# Substitutions in a nanobody designed against an ImpA-domain protein

The target was an ImpA N-terminal domain-containing protein from Pseudoxanthomonas, possibly just one domain of it. The site was a largely helical surface with both acidic and basic side chains, and the binder was a 117-residue nanobody.

Target sequence: MSGARRLDGQQARRLEVLSGIADDLLAAATYVDRIKEAGATGDIDAWWIAALVCYGRCFGKGVAPWGAGDVVGSLPDLLQVRHRHFRRLRDTLVSHPGGVDHTYATEAMLDRDDRVRIGCERVPMFSLGRLEAMDFSELLDALQTHVDRRRGEVENDLRMLLSDMTQEEFRQLPPSEQGDREHRSETRVVRHAPGGRTNCRHPITRAAPLQDQRADQLPKWG

Starting nanobody: QVQLQESGGGLVQAGGSLRLSCKASGIIFSLTLMTWYRQAPGKERELVALIGTGGEGVTVDSVKGRFTISRDNVQNTVYLEMNNLKPEDTAVYYCNADDFYDDEDYWGQGTQVTVSS

Predicted complex (target, then binder):
Amino acid sequence: MSGARRLDGQQARRLEVLSGIADDLLAAATYVDRIKEAGATGDIDAWWIAALVCYGRCFGKGVAPWGAGDVVGSLPDLLQVRHRHFRRLRDTLVSHPGGVDHTYATEAMLDRDDRVRIGCERVPMFSLGRLEAMDFSELLDALQTHVDRRRGEVENDLRMLLSDMTQEEFRQLPPSEQGDREHRSETRVVRHAPGGRTNCRHPITRAAPLQDQRADQLPKWG
Amino acid sequence: QVQLQESGGGLVQAGGSLRLSCKASGIIFSLTLMTWYRQAPGKERELVALIGTGGEGVTVDSVKGRFTISRDNVQNTVYLEMNNLKPEDTAVYYCNADDFYDDEDYWGQGTQVTVSS
Repeated sequence: MSGARRLDGQQARRLEVLSGIADDLLAAATYVDRIKEAGATGDIDAWWIAALVCYGRCFGKGVAPWGAGDVVGSLPDLLQVRHRHFRRLRDTLVSHPGGVDHTYATEAMLDRDDRVRIGCERVPMFSLGRLEAMDFSELLDALQTHVDRRRGEVENDLRMLLSDMTQEEFRQLPPSEQGDREHRSETRVVRHAPGGRTNCRHPITRAAPLQDQRADQLPKWG
Repeated sequence: QVQLQESGGGLVQAGGSLRLSCKASGIIFSLTLMTWYRQAPGKERELVALIGTGGEGVTVDSVKGRFTISRDNVQNTVYLEMNNLKPEDTAVYYCNADDFYDDEDYWGQGTQVTVSS
């Protein structure tokens, strides 16, 4: 696009914020998909932390009042509850040694020589697994849809503000700098691609109990 | 300045009913998630019920069918209707407001509910 121009003003900043939020939601969703694909193996703790950090950035003070928080208020109440759960889960997993999804037990035992040995066992209190990843995916999909719609509204507002601009006035806008990197999601897994070749939410279906209990339950940690 | 004021607690016999209220000011009430928690002596604070902006309430299993949460966005008030109260429901009940951002939650001072056997 030769001759691209840089926009400023309130709506341009709003679009930039919403675009960063959209990127972070997509990144979080990508990590959650990897958790669902990995099952019980591998580095899912790292992907949980990455997903929750990306998610939490969407709701900091720096994004208010244009942030994703207003979009959460548009969601069904159950997804609002899930939002609170996952927003807080970052702090419990990132801010505490060993994570609060485990507890530790100091144990004493006798060895073969009747000498006392001291150990400290890491004991799970709850599990972050596929069911919670599916709950998070549903929330992320809903937020992505609403953020994308809001971005489209801002883009339309900008087009309307420019509709009265002459070509001469357009050329007086600052040029877009060479070297602007593509901040779009080229390196990210596309979750919403048509045709079913991509990671929709069905890569591997658990043979789980009927009624998908996550849909009707409050978060385990409230 | 956000303020949450709980009321409606008191002493009641088992099987009785109480209605708790929490009046909010200093927030955009219609855009918040409202939550009731309770804390019994010597125990950790536990979730009781939540109600989002859509007005559908959710209660924990231990009080399902006995407690109902509702909200009045004109009066900026959330209610907890408690029926068939049991001694195990004895606790200080707290109101919480959440605006969905990574700011601190807002809490009321609590109201005591005591259920005698």

Numbering runs sequentially along each chain, not by an antibody scheme. Initially, CDR2 sat against target D77 and Q80, while CDR3 spread over target F59, G69 and H83 and paired aspartates with target R87, R88 and R90. Every structure here, and every gain, loss or neutral effect, was computed rather than measured. Each mutant was compared with the parent sequence, meaning the best design up to that point.

## Mutant 1: G54->R/E56->R

Both CDR2 residues hydrogen-bonded to target D77 through their backbones. The predicted binding outcome, relative to the starting design, was a gain, and this mutant became the parent sequence.

Those bonds survived. Binder R54 also packed on target L75 and bonded to the backbone of S74 and L75, while binder R56 lay against target D77. Exchanging negative charge for positive beside an aspartate probably helped, though neither substitution was tested alone.

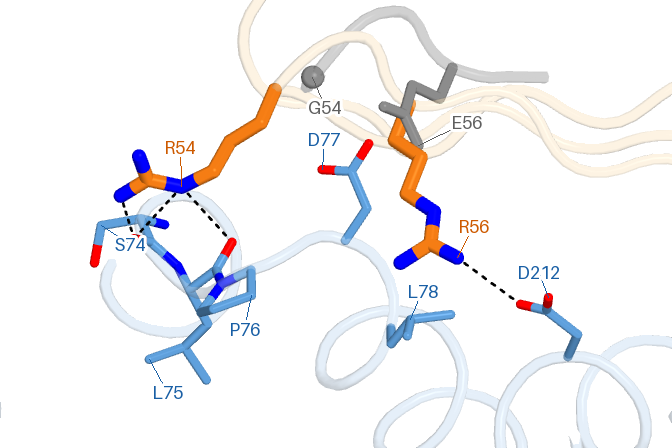
G54->R/E56->R near target S74, L75 and D77, with old side chains gray, new ones orange and target residues blue. Only one of the repeated predictions is pictured each time, with dashes for its possible hydrogen bonds; the text goes by what most predictions agree on, which may be fewer bonds.

## Mutant 2: I51->S/R56->H

In CDR2, I51 only grazed target D77, whereas R56 packed against it and made a backbone bond. Introducing this pair was predicted to lower binding sharply.

Binder S51 made no lasting contact, H56 kept just the backbone bond, and G55 lost its bond to target D77. Histidine is mostly uncharged, and position 51 usually supports the nanobody core, so either substitution could have loosened the loop.

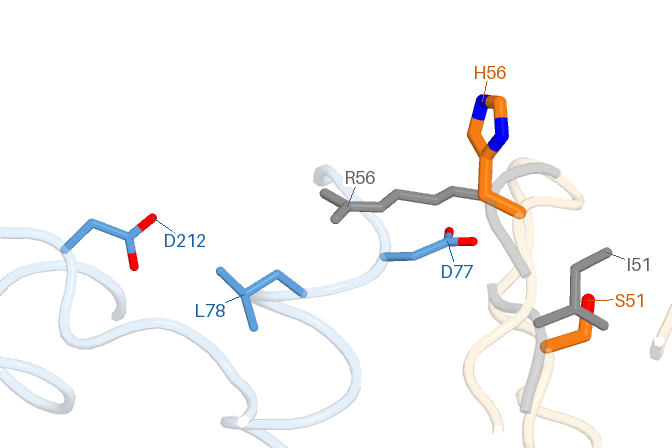
I51->S/R56->H with target D77, L78 and D212.

## Mutant 3: I28->T/D102->V

I28 in CDR1 had no persistent target contact. D102 in CDR3 packed on target F59 and R87, paired backbones with F59 and formed a salt bridge with R90. The computed outcome was a loss of binding.

The nanobody shifted, T28 stayed clear of the target, and V102 merely brushed target K61. Losing the aspartate's anchorage seemed the likelier cause, even though it had sat near the like-charged target D91.

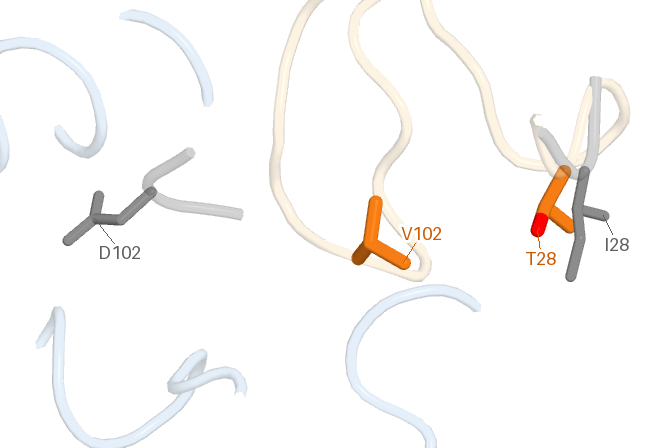
I28->T/D102->V, with the old binder superposed on the new pose and no target residue near enough to draw.

## Mutant 4: R54->T/D99->E

Binder R54 contacted target S74, L75 and D77, and D99 in CDR3 formed a salt bridge with target K61. It seemed from the model that these substitutions left affinity lower.

Binder T54 bonded only to target D77, and E99 traded the salt bridge for a backbone bond to target R87. Binder T53 also lost contacts with target D77 and Q80, so the new bonds apparently did not repay the disruption.

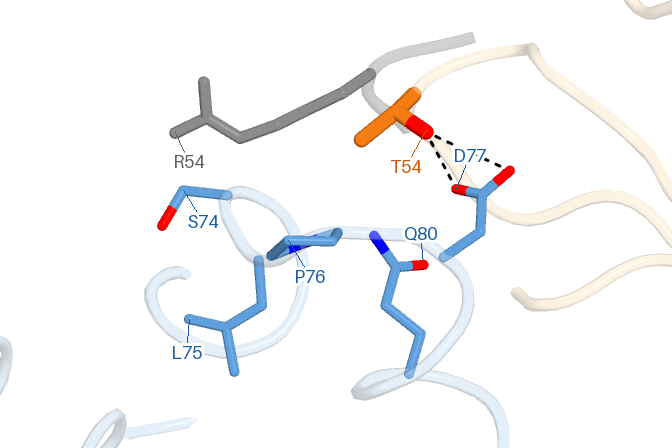
R54->T with target S74, L75, D77 and Q80.

## Mutant 5: G55->S/Y101->F

G55 in CDR2 made a backbone bond to target D77. Y101 in CDR3 packed among target F59, K61, A64, G67 and G69 and hydrogen-bonded to G67 and D70. For this variant, the predicted strength of binding shrank drastically.

No reliable complex emerged, leaving no new contacts to inspect. Phenylalanine lacks the hydrogen-bonding hydroxyl, and serine may have strained a turn that suited glycine.

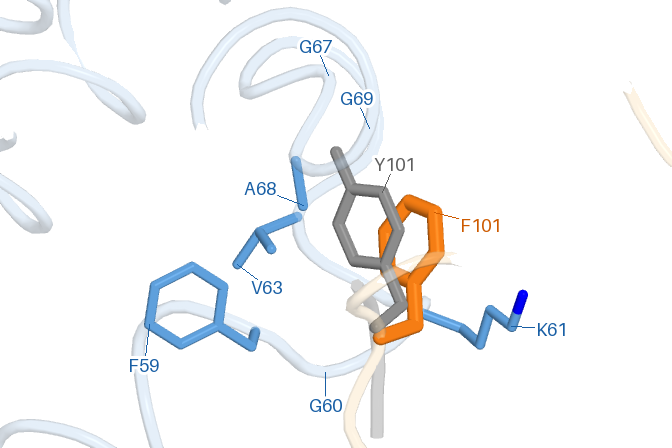
Y101->F with target F59, K61, G67 and G69.

## Mutant 6: L50->F/T53->I

In CDR2, L50 rested on target V81, and T53 hydrogen-bonded to target G73, D77 and Q80. Following these substitutions, the complex showed severely impaired predicted binding.

The nanobody could not be placed with confidence. Isoleucine keeps threonine's branched shape but removes its hydroxyl from a polar niche, and phenylalanine may also have crowded target V81.

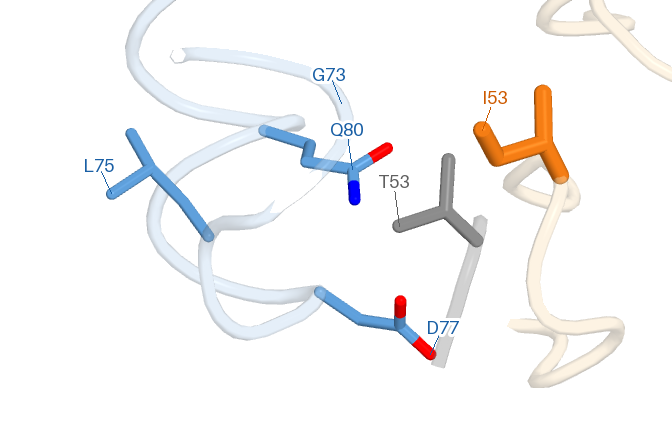
T53->I with target G73, D77 and Q80.

## Mutant 7: T53->S/R54->S

Binder T53 packed on target G73 and Q80 besides bonding to them, and R54 reached target S74 and L75. Against the parent sequence, the computed binding outcome was a large loss.

The binding mode was again uncertain. Serine retains a hydroxyl, so threonine's methyl may have mattered too, although the simultaneous loss of R54 clouded that reading.

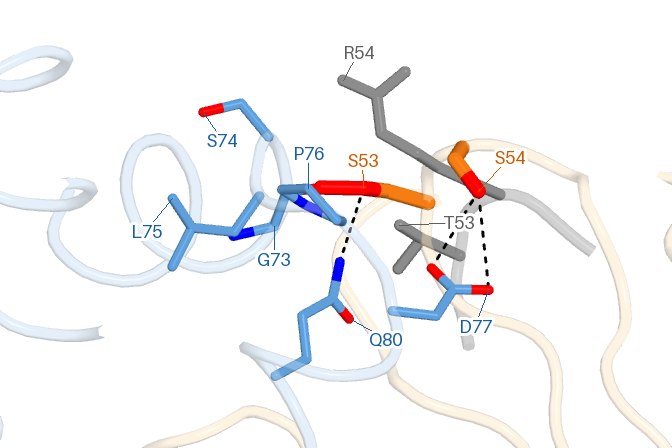
T53->S/R54->S with target G73, S74, L75, D77 and Q80.

## Mutant 8: I51->F/Y101->D

Binder I51 lay at the edge of target D77, while the Y101 ring nestled between target F59 and G69. Introducing these substitutions lowered modelled binding greatly.

The nanobody moved. Its F51 still only skimmed target D77, and its D101 was left with a bond to the backbone of target G69. Replacing an aromatic ring with negative charge near target D70 was plausibly costly, as was extra bulk beneath CDR2.

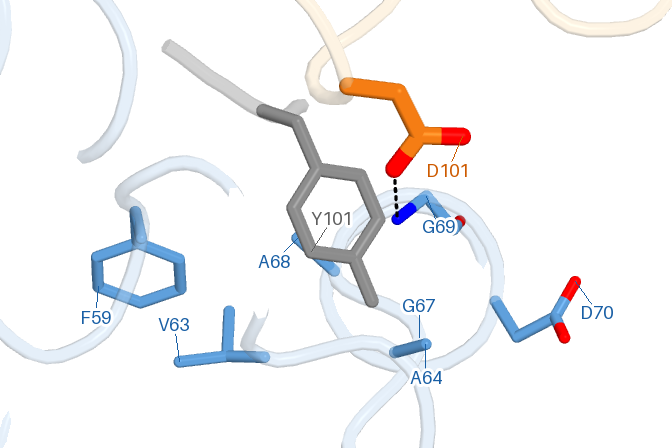
Y101->D with target F59, A64, G67, G69 and D70.

## Mutant 9: R54->G/R56->Y

These CDR2 arginines packed on target L75 and D77, respectively. The predicted outcome was a loss of binding.

Binder G54 kept only its backbone bond to target D77, while Y56 both bonded to and packed on that aspartate. Since packing survived at 56, the cost may have come from the lost positive charge or the missing R54 contacts.

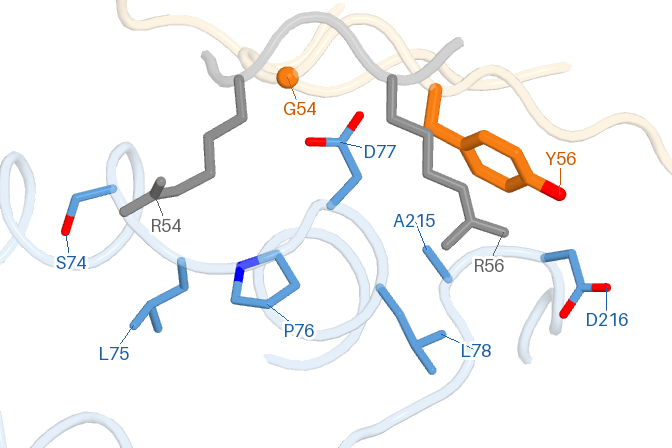
R54->G/R56->Y with target S74, L75 and D77.

## Mutant 10: L31->K/R54->G

L31 in CDR1 made no sustained contact, while binder R54 engaged target S74, L75 and D77. This pair seemed to leave predicted affinity higher, and the mutant became the parent sequence.

Binder K31 formed a salt bridge with target D70, and G54 retained the backbone bond to target D77. The new charge pair probably drove the gain. Arginine at 54 was evidently not essential, which pointed indirectly to position 56 in mutants 1 and 9.

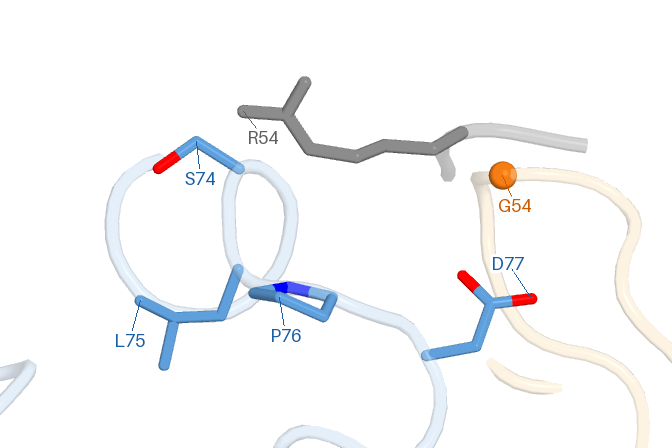
R54->G with target S74, L75 and D77.

## Mutant 11: I51->R/N96->Y

Binder I51 now had no stable target contact, and N96, at the base of CDR3, hydrogen-bonded to target R84. For this variant, computed binding strength shrank steeply.

No dependable pose was found. Tyrosine may have been too large beside target R84, and arginine would suit an inward-facing position 51 poorly.

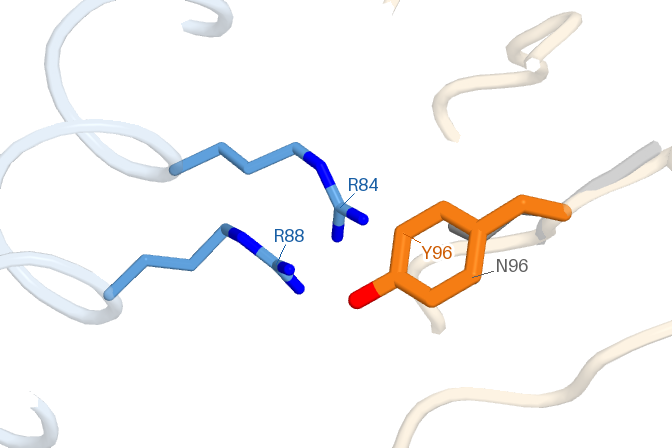
N96->Y with target R84 and R88, the variant superposed on the earlier design's pose.

## Mutant 12: G52->I/D99->L

G52 in CDR2 lightly touched target D77 and Q80, and D99 in CDR3 just reached target G69. Following these substitutions, the modelled complex showed badly impaired binding.

Its geometry was unresolved, and such faint original contacts explained little. Possibly the close approach of CDR2 left no room for a branched side chain at 52.

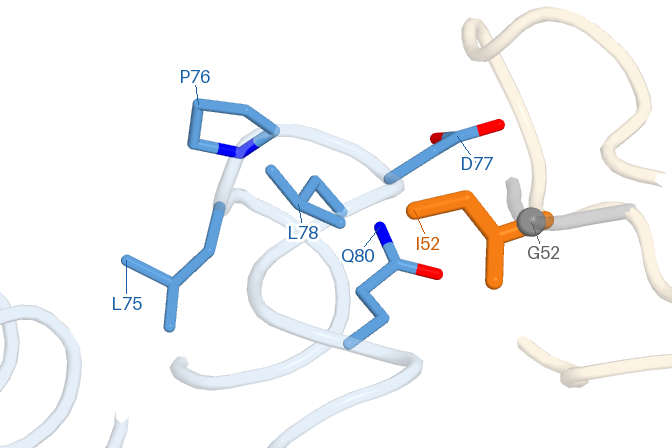
G52->I with target D77 and Q80, the variant overlaid on the earlier design's pose.

## Mutant 13: F100->H/D102->V

In CDR3, F100 packed among target G69, V72, G73, Q80 and H83, while D102 held target F59 and formed salt bridges with R87 and R90. The predicted binding outcome, compared with the parent sequence, was a heavy loss.

No convincing placement remained. D102->V had accompanied a milder decline in mutant 3, suggesting that polar histidine was a poor replacement for the phenyl ring, though the backgrounds differed.

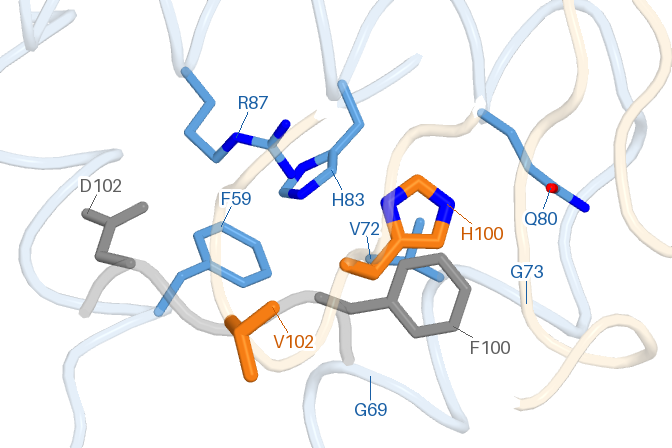
F100->H/D102->V with target F59, V72, Q80, H83 and R87.

## Mutant 14: L50->E/D103->E

Binder L50 packed on target V81, and D103 in CDR3 formed a salt bridge with target K61. Introducing these glutamates left predicted binding essentially intact, and the parent sequence was kept.

Binder E50 still touched target V81 and gained a salt bridge with R88, whereas binder E103 packed on target K61 without one. The two effects may have cancelled.

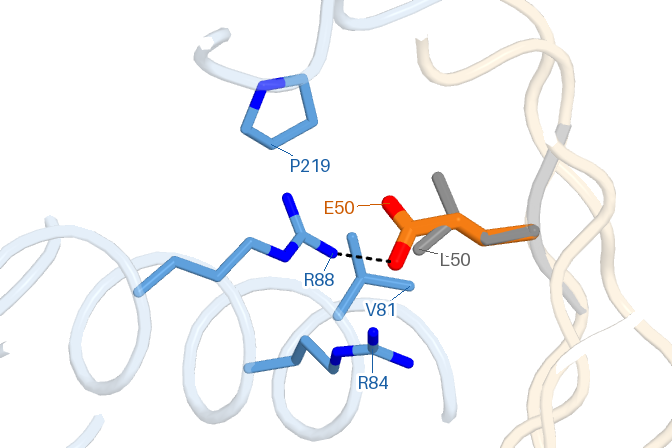
L50->E with target V81, R84 and R88, the old binder superposed on the new pose.

## Mutant 15: L50->A/V58->F

In CDR2, L50 lay on target V81, and V58 had no consistent contact. The computed outcome was a gain in binding, and both substitutions were kept.

The pose shifted, and binder F58 packed against target D77, L78, V81, L210, Q211 and D212, while A50 only grazed V81 and L210. Binder L47 reached target L210, and binder R56 gained a salt bridge with target D212. The ring appeared to bridge helix and loop, perhaps in space freed by the alanine, but their contributions were not separated.

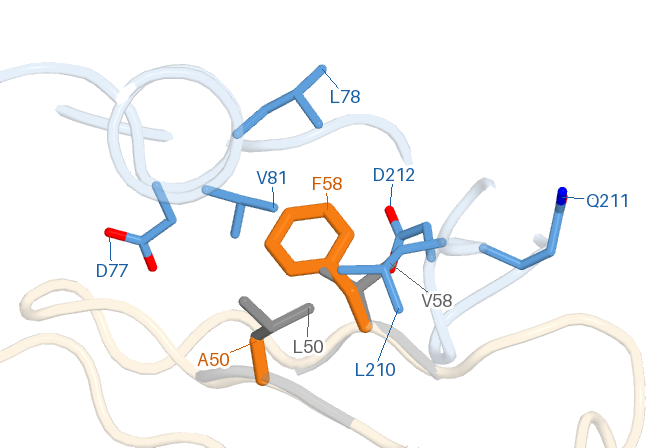
L50->A/V58->F with target L78, V81, L210 and D212, the old binder superposed on the new pose.

## What the predictions favored

Mutant 15 was the best design overall, with a confidently modelled interface and far better predicted binding than the start. It carried L31->K/L50->A/E56->R/V58->F, position 54 having returned to glycine.

Final nanobody: QVQLQESGGGLVQAGGSLRLSCKASGIIFSKTLMTWYRQAPGKERELVAAIGTGGRGFTVDSVKGRFTISRDNVQNTVYLEMNNLKPEDTAVYYCNADDFYDDEDYWGQGTQVTVSS

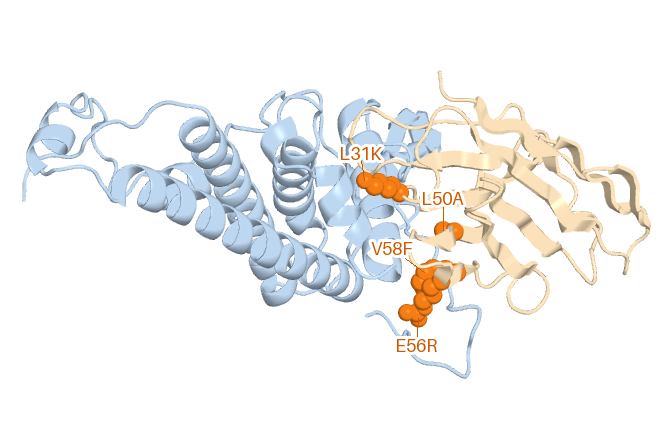
The final complex, with the target pale blue, the binder pale orange and side chains differing from the start as orange spheres.

The predictions favored a compact CDR2 around target D77 and Q80, with glycine at 52 and 55, threonine at 53 and backbone bonds to the aspartate. Aromatics suited two surfaces: binder F100 and Y101 around target G69, and binder F58, beside a small residue 50, between target V81 and L210.

Favored charges were locally complementary. Binder K31 and R56 met target D70 and D212, while binder D98, D102 and D105 covered the basic stretch of target R84, R87, R88 and R90.

As substitutions came in pairs, individual blame remained tentative. Still, the predictions argued against replacing binder I51 or T53, adding bulk at 52 or 96, giving up F100 or Y101, and making the acidic position 102 hydrophobic.